# Varying an antibody against a DinB-like protein

An arginine projects from a helix near the C-terminus of our target, a DinB-like domain-containing protein from Paenibacillaceae. The starting antibody Fv meets it with both acidic and hydrophobic side chains. Every structure and every change in binding described here comes from computation, not measurement.

Target: MSKRIEQLELLLEKLSTTVNSIDEAAFQKKPLPEKWSKLEILGHLCDSAANNHVRFMRILTTDEPVTFEGYVQDEWVRRHGYQHHYGREELLLVWNQLNGLILNALRSSAETDWEKRCFFTDGISMTLEELLEDYIRHARHHLGQISDPKR

Starting antibody: VH: EVQLVQSGAEVKKPGESLKISCKGSGYTSTPQLIGWVRQMPGKGLEWMGDIIIEVDLITYSEKFKVQVTISADKSISTAYLQWSSLKASDTAMYYCARIDSAGPLYFTEYFKYWGQGTLVTVSS VL: DIVMTQTPLSLSVTPGQPASISCRSSQSLQGVYGRNGLHWYLQKPGQSPQLLIYKVSSRASGVPDRFSGSGSGTDFTLKISRVEAEDVGVYYCSQSVGLTDTFGQGTKVEIK

The predicted pose of the binder on its target:
């Protein structure tokens, strides 16, 4: 658990630095009408943080396995209107605060919590540890997209 | 066309330092995610770690975390693998590989392009 | 780390005959959203590894259709429908689901 927590901490630092280093026009540019801007990707990361914060807390607060539904990421980004209704500073604050809650919950978790299982409605089963790893790899992927000068 | 060109073979003595390089060109996809893979003589492939060059985000294999340093210079699209004090057991072929991903939302990552390898020989 | 176990470790095949390599992971490789982070590589003698199959069953560019991948969860298979002389080398499975990547031990394929 500690090396995963350290990796998430590092990712949060790098994402904040990267987001703050990009000029406003580049951050808001849509590469194509059907592709997300860097601003929309940051909004999507906030959606992921919100959903996974709830998932982590439900796993940590119950002894019985929990079943989760996925969410439709494109619809969440569209419904929020991240491209038109938000600035990067607002979204970065949301992202950092939600991950602050995630980190605090995980740092206080017991060793036996690592092995607690959850299920998804499509039949996938994961431990808390596996879900955290998936969360980190997903966030790392999108940090790469935000950092791409060609995007 | 994506190309990864690694620095040349090295013959070293135990205790010496070494820094080998992997220079990329022709990238059409993002991010520039470079992995390092060790192959000891007659052995299989071992993932050592990777780096997102643009942001200097590094992930290490636990086995290699304290043995090597991964770094990059994004201005020249180059990743590095470095030892502060080589051991005879570091004798191996070292590959760099460009990690690519498939799927925008449900992505997966894999080693799509490979460098030619850098043979490191450490002998007393 | 996710342990990847290949069987067999060595395979001697008559040209034109089929070959099958098994890869088993210590945990499911499906991921949260069906990532299916299981891949196959071939290292021909004296060469760098090359991608054969990604995402369980997708052939890399230029890979002949005699190579096919299948499986789900923890059990995966690479099949070569008719082995040719150019298929000699060591085959590796790998996973990209955990925080760290791992490879199987390799399966050496030789022509008999």
């Amino acid at each position: 658990m500690s090396k995963r927590i350290e990796q998430l901490e590092l990712l949060l630092e790098k994402l904040s630095t990267t987001v703050n280093s990009i000029d406003e026009a580049a951050f808001q540019k849509k590469p194509l009408p059907e592709k997300w801007s860097k601003l929309e990707i940051l909004g999507h990361l906030c959606d992921s943080a919100a959903n996974n914060h709830v998932r982590f807390m439900r796993i940590l607060t119950t002894d019985e396995p929990v079943t989760f539904e996925g969410y439709v990421q494109d619809e969440w980004v569209r419904r929020h209107g991240y491209q038109h209704h938000y600035g990067r500073e607002e979204l970065l604050l949301v992202w950092n605060q939600l991950n602050g809650l995630i980190l605090n919950a995980l740092r206080s978790s017991a060793e036996t919590d690592w092995e607690k299982r959850c299920f998804f409605t499509d039949g996938i089963s994961m431990t808390l540890e596996e879900l955290l790893e998936d969360y980190i790899r997903h966030a790392r992927h999108h940090l790469g997209q935000i950092s791409d000068p060609k995007r | 066309e994506v190309q990864l060109v690694q620095s040349g073979a090295e013959v070293k003595k135990p205790g010496e330092s070494l820094k080998i390089s992997c220079k990329g060109s022709g990238y059409t996809s993002t991010p520039q995610l470079i992995g390092w893979v060790r192959q000891m003589p007659g052995k299989g492939l071992e993932w050592m770690g990777d780096i997102i060059i643009e942001v200097d985000l590094i992930t290490y294999s636990e086995k290699f975390k304290v043995q090597v340093t991964i770094s990059a210079d994004k201005s020249i699209s180059t990743a590095y693998l470095q030892w502060s004090s080589l051991k005879a057991s570091d004798t191996a072929m070292y590959y760099c590989a460009r990690i690519d991903s498939a799927g925008p939302l449900y992505f997966t990552e894999y080693f799509k392009y490979w460098g030619q390898g850098t043979l490191v020989t450490v002998s007393s | 780390d996710i342990v990847m176990t290949q069987t067999p470790l060595s395979l001697s095949v008559t040209p034109g005959q089929p070959a099958s390599i098994s890869c088993r992971s210590s945990q499911s490789l499906q991921g949260v959203y069906g990532r299916n982070g299981l891949h196959w590589y071939l290292q021909k003698p004296g060469q760098s590894p090359q991608l054969l199959i990604y995402k369980v069953s997708s052939r890399a560019s230029g890979v002949p259709d005699r190579f096919s991948g299948s499986g789900s969860g923890t059990d995966f298979t690479l099949k070569i429908s008719r082995v040719e002389a150019e298929d000699v080398g060591v085959y590796y499975c790998s996973q990209s689901v955990g925080l760290t990547d791992t490879f199987g031990q390799g399966t050496k394929v030789e022509i008999k």

That arginine is target R140, which pairs with heavy D50 and heavy E109. Nearby, target R137 pairs with heavy E109 and light D101. Antibody residues are marked heavy or light and numbered sequentially along each chain. Each design mutates the incumbent, the best design so far, and is compared with it.

## Heavy I52L and light V32Y

Heavy I52L with light V32Y gives a better predicted binder. In CDR-H2, the isoleucine lies against target R140, whereas leucine meets target L143 and G144. In CDR-L1, tyrosine keeps valine's contacts with target F120, M126 and D134 and adds a hydrogen bond to that aspartate. Either mutation could be responsible, and both enter the incumbent.

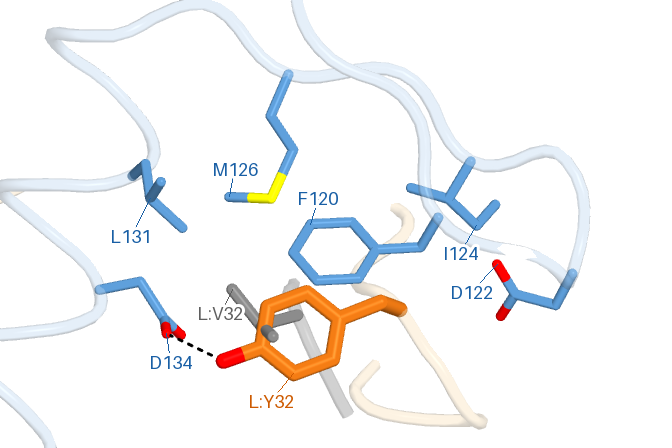
Light V32Y near target F120, M126 and D134, with the old side chain gray, the new one orange and target residues blue. Only one of the repeated predictions is pictured each time, with dashes for its possible hydrogen bonds; a bond that most other predictions lack is treated as absent in the text.

## Heavy F111M

Heavy F111M is expected to help and is carried forward. Neither side chain at this CDR-H3 position makes lasting contact with the target, so any effect is presumably indirect. Flexible methionine may let the antibody settle differently: light D1 gains a salt bridge to target K3, while heavy Q32 loses target D148.

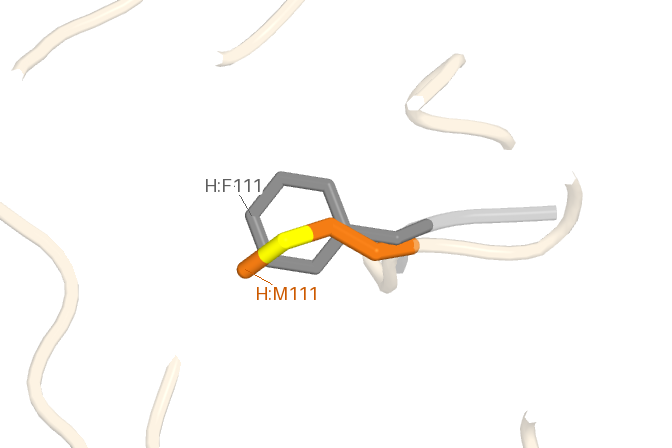
Heavy F111M, with no target residue close enough to draw.

## Heavy T59D and light Q27K

Predicted affinity is lower with heavy T59D and light Q27K. The CDR-H2 aspartate keeps a hydrogen bond to target Q7 and pairs with target K3. The CDR-L1 lysine turns a hydrogen bond to target E130 into a salt bridge. However, heavy I58 loses its backbone bond to target Q7, and light D1 loses target K3. Such losses may outweigh the new charge pairs.

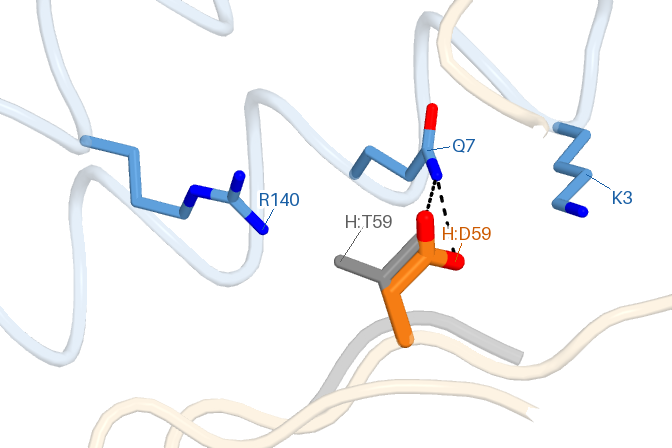
Heavy T59D with target K3, Q7 and R140.

## Light Q30Y/L99N

Light Q30Y/L99N is far inferior by the score. Tyrosine rests against target I124 just as glutamine does. In CDR-L3, leucine spans target K3, R4, Q7, E133 and I136, but polar asparagine retains only E133. Lost packing is the likelier cause, although neither mutation is tested alone.

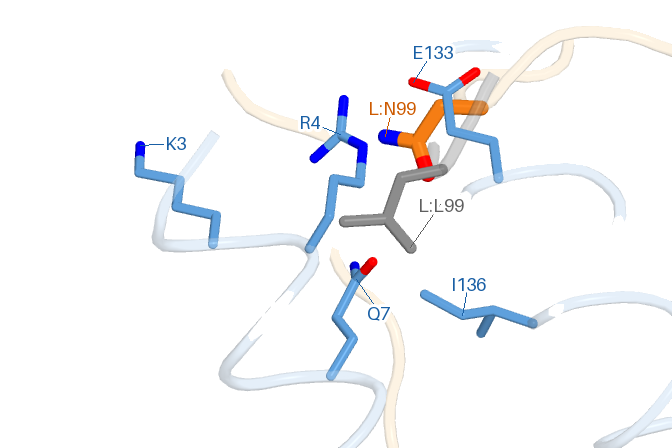
Light L99N with target K3, R4, Q7, E133 and I136.

## Heavy S29F

Heavy S29F is predicted to be harmful. The CDR-H1 serine has no persistent target partner, and phenylalanine reaches target K150. Across the interface, though, light Y32 lets go of target D134, suggesting that accommodating the ring costs contacts elsewhere.

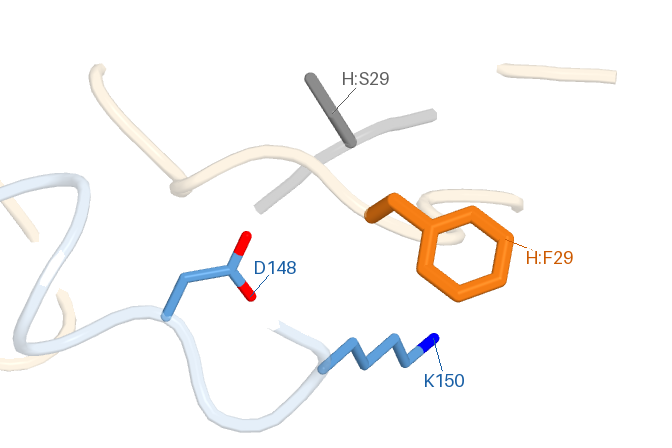
Heavy S29F with target D148 and K150.

## Heavy D100E and light Y32I

Heavy D100E with light Y32I leaves predicted affinity about the same, so the incumbent stays. Neither acid in CDR-H3 engages the target steadily. The light-chain isoleucine still touches target F120, M126 and D134, but gives up target I124 and the hydrogen bond to D134.

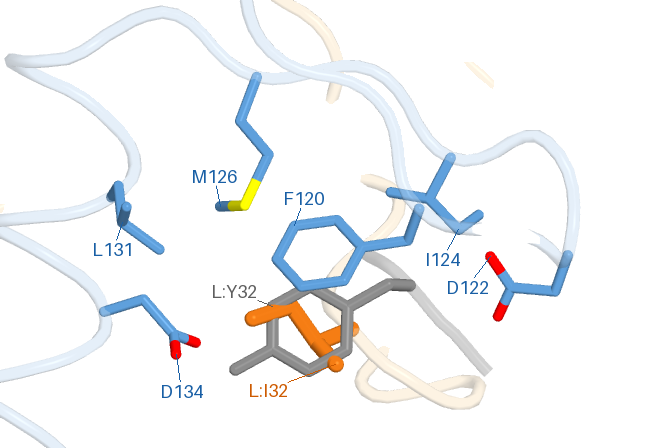
Light Y32I with target F120, I124, M126 and D134.

## Light Y32I

On its own, light Y32I is predicted to be harmless, with no gain to justify keeping it. The same packing survives and the same hydrogen bond disappears, so that bond appears dispensable. Comparison with the previous design also suggests that heavy D100E does little.

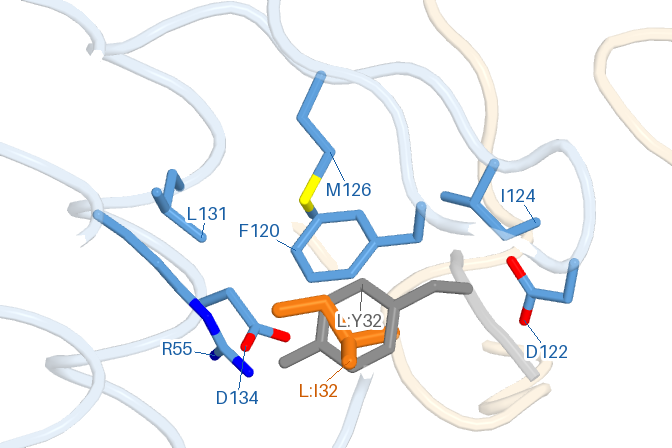
Light Y32I with target R55, F120, M126 and D134.

## Heavy F107Y

Heavy F107Y is about level with the incumbent by the score and is not kept. The CDR-H3 phenylalanine leans on target H141. Tyrosine also contacts target R137 and H138 and hydrogen-bonds to the backbone of target D134 and H138. Meanwhile light Y32 loses its bond to target D134, so gains and losses may cancel.

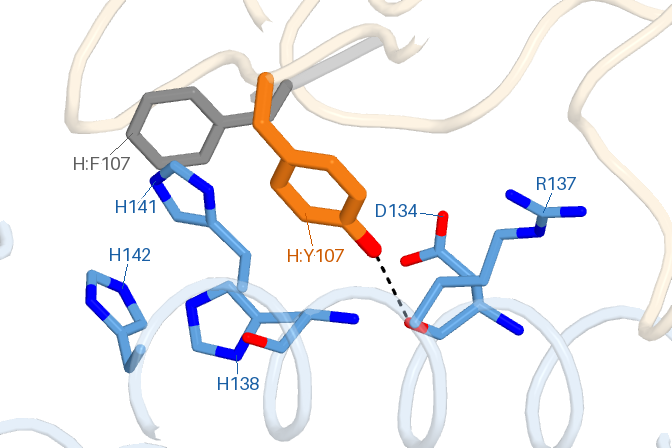
Heavy F107Y with target D134, R137, H138 and H141.

## Light Y32H

Predicted affinity hardly moves with light Y32H, and tyrosine stays. Histidine preserves the packing against target F120, I124 and M126 while losing target D134. Together with isoleucine, it suggests that covering this hydrophobic patch matters more in this pose than bonding to the aspartate.

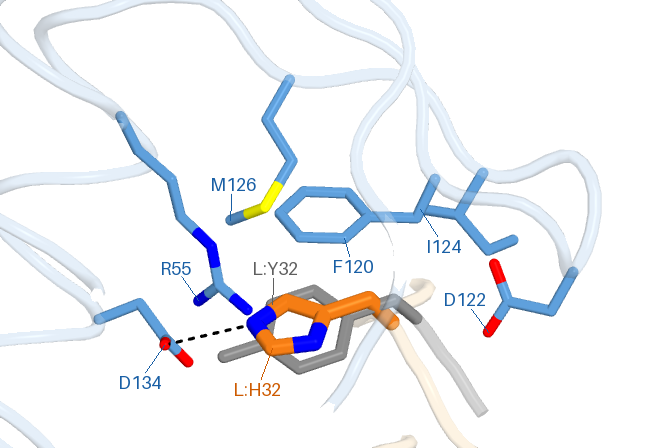
Light Y32H with target F120, I124, M126 and D134.

## Heavy L105Y

Heavy L105Y is expected neither to help nor to hurt, and is set aside. Both side chains merely graze target Q73 from CDR-H3, so the larger ring finds nothing new to hold.

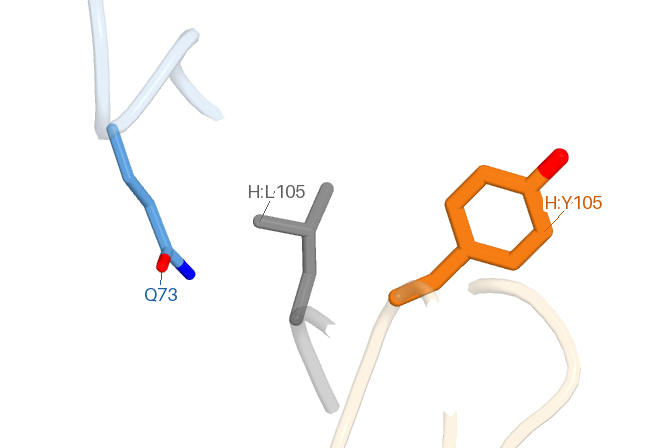
Heavy L105Y with target Q73.

## Heavy D50N and light G34K

Heavy D50N with light G34K makes a much poorer predicted binder. Neutral asparagine in CDR-H2 forfeits the salt bridge to target R140. In CDR-L1, where glycine only brushes target D122, lysine pairs with target E130 but approaches the positive charge of target R117. The whole pose shifts too, and this design alone cannot apportion the blame.

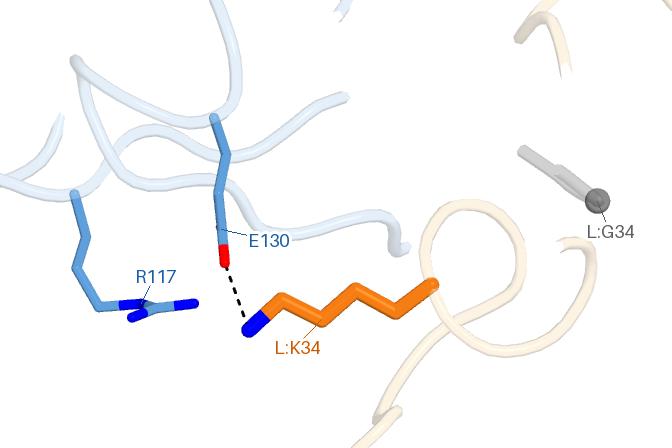
Light G34K with target R117 and E130, the old binder laid onto the new pose.

## Heavy P31Y/T59H

Heavy P31Y/T59H roughly ties by the score, leaving the incumbent in place. In CDR-H1, tyrosine keeps proline's contact with target G144 but drops target D148. In CDR-H2, histidine preserves the hydrogen bond to target Q7 and adds one to target R140. The mutations may each be neutral or may offset one another.

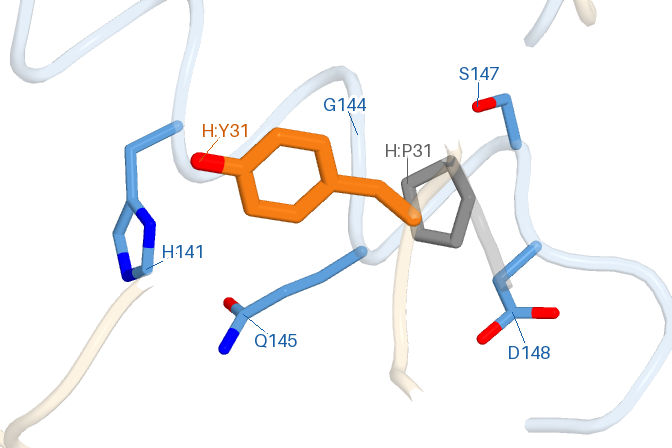
Heavy P31Y with target H141, G144 and D148.

## Heavy D50N

Heavy D50N alone is expected to hurt. Asparagine hydrogen-bonds to target R140, where aspartate forms a salt bridge. Since the two are similar in shape, the charge probably matters. The predicted loss is smaller than when light G34K is present, implying that the lysine adds harm in that pairing.

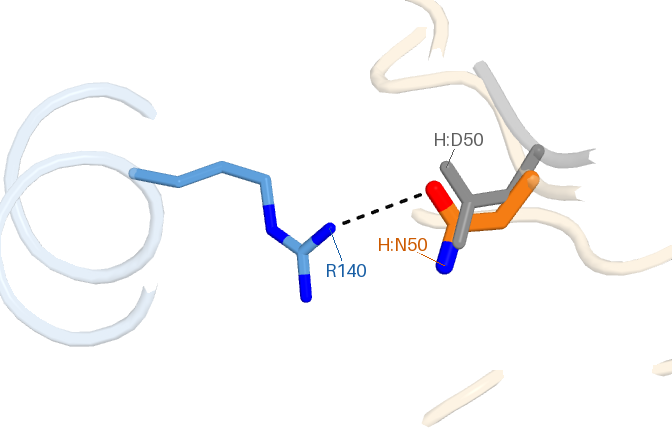
Heavy D50N with target R140.

## Heavy L57W

With heavy L57W, predicted affinity is lower. The CDR-H2 leucine nestles among target L10, L11, K14 and R140. Tryptophan keeps these, reaches target L143 and bonds to target Q7, but heavy I58 and T59 both lose their bonds to that glutamine. The bulky ring plausibly disturbs its neighbors' fit.

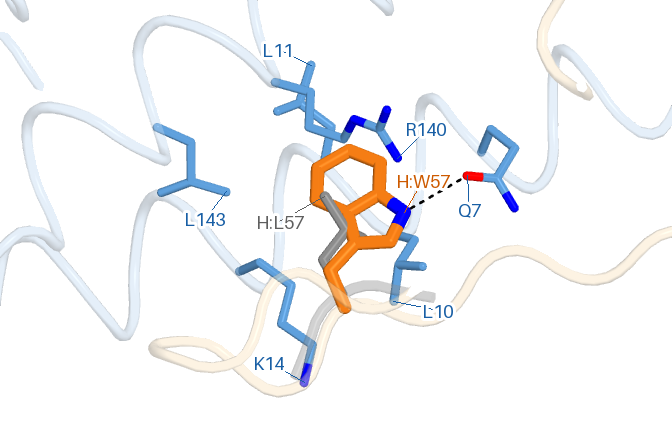
Heavy L57W with target Q7, L10, L11, K14, R140 and L143.

## Heavy T59G

Heavy T59G is inferior by the score. Without threonine's hydroxyl, the hydrogen bond to target Q7 vanishes, and light L99 also loses contact with target K3 and Q7. A looser hold on this helix is a reasonable explanation, perhaps compounded by glycine's flexibility.

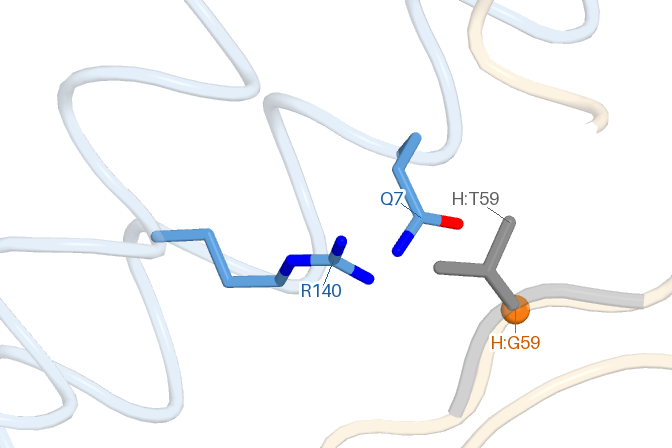
Heavy T59G with target Q7 and R140.

## Light Q27H

Light Q27H is predicted to be harmless but does not displace the incumbent. Glutamine touches and hydrogen-bonds to target E130, which histidine scarcely reaches. That interaction seems to contribute little.

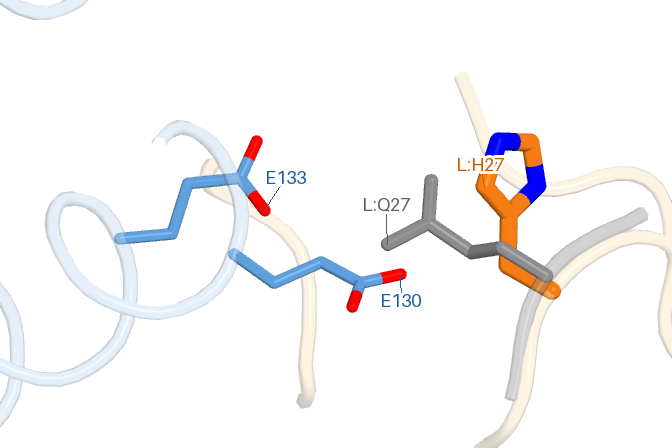
Light Q27H with target E130 and E133.

## Light G34N

Light G34N is superior by the score and joins the incumbent. Glycine's glancing contact with target D122 gives way to a hydrogen bond from the asparagine's backbone to target D134. Light Y32 also leaves target M126 and meets target R55 and G70. Because the new bond uses the backbone, the benefit may come from a rearranged CDR-L1 more than from the side-chain amide.

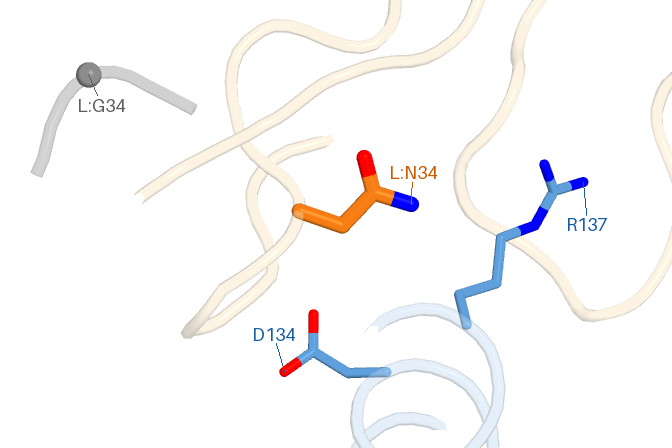
Light G34N with target D134 and R137, the old binder laid onto the new pose.

## The resulting antibody

The best design overall carries heavy I52L/F111M and light V32Y/G34N, and its predicted affinity is far higher than the start's.

Its sequence: VH: EVQLVQSGAEVKKPGESLKISCKGSGYTSTPQLIGWVRQMPGKGLEWMGDILIEVDLITYSEKFKVQVTISADKSISTAYLQWSSLKASDTAMYYCARIDSAGPLYFTEYMKYWGQGTLVTVSS VL: DIVMTQTPLSLSVTPGQPASISCRSSQSLQGYYNRNGLHWYLQKPGQSPQLLIYKVSSRASGVPDRFSGSGSGTDFTLKISRVEAEDVGVYYCSQSVGLTDTFGQGTKVEIK

In its confidently modelled interface, light Y33 hydrogen-bonds to target S48, N52 and Y71. Light R35, initially close to the like charge of target R137, now pairs with target D122.

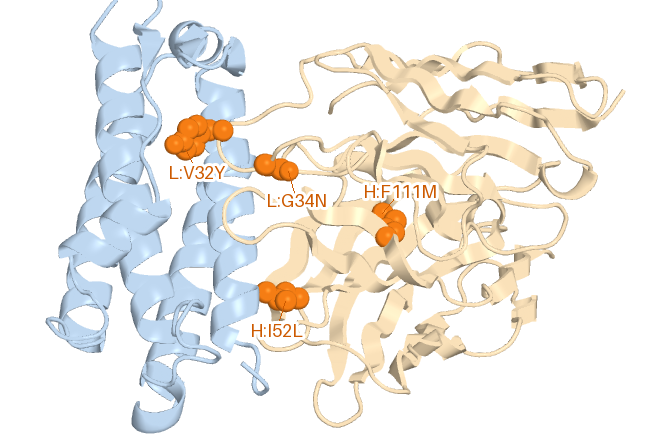
The whole final complex, target pale blue and binder pale orange, with side chains that differ from the start as orange spheres.

## What this target wants

The predictions favor acidic side chains around the target's arginines: heavy D50 and E109 for R140, and heavy E109 and light D101 for R137. Of these, only heavy D50 is tested directly.

They also favor medium-sized hydrophobic residues against the helices, with leucine at heavy 57 and, on evidence from paired mutations, at heavy 52 and light 99. Heavy 59 suits a neutral hydrogen-bonding partner for target Q7, and heavy 107 accepts phenylalanine or tyrosine beside target H141. Light 32 tolerates tyrosine, histidine or isoleucine near target F120, at least while light 34 is glycine. Asparagine is preferred at light 34 and methionine at heavy 111, possibly for their effects on loop shape.

The predictions argue against neutralizing heavy D50, removing the side chain at heavy 59, and placing large rings at heavy 29 or 57. Asparagine at light 99 and lysine at light 34 are probably best avoided too. Any new contact should be weighed against those it displaces.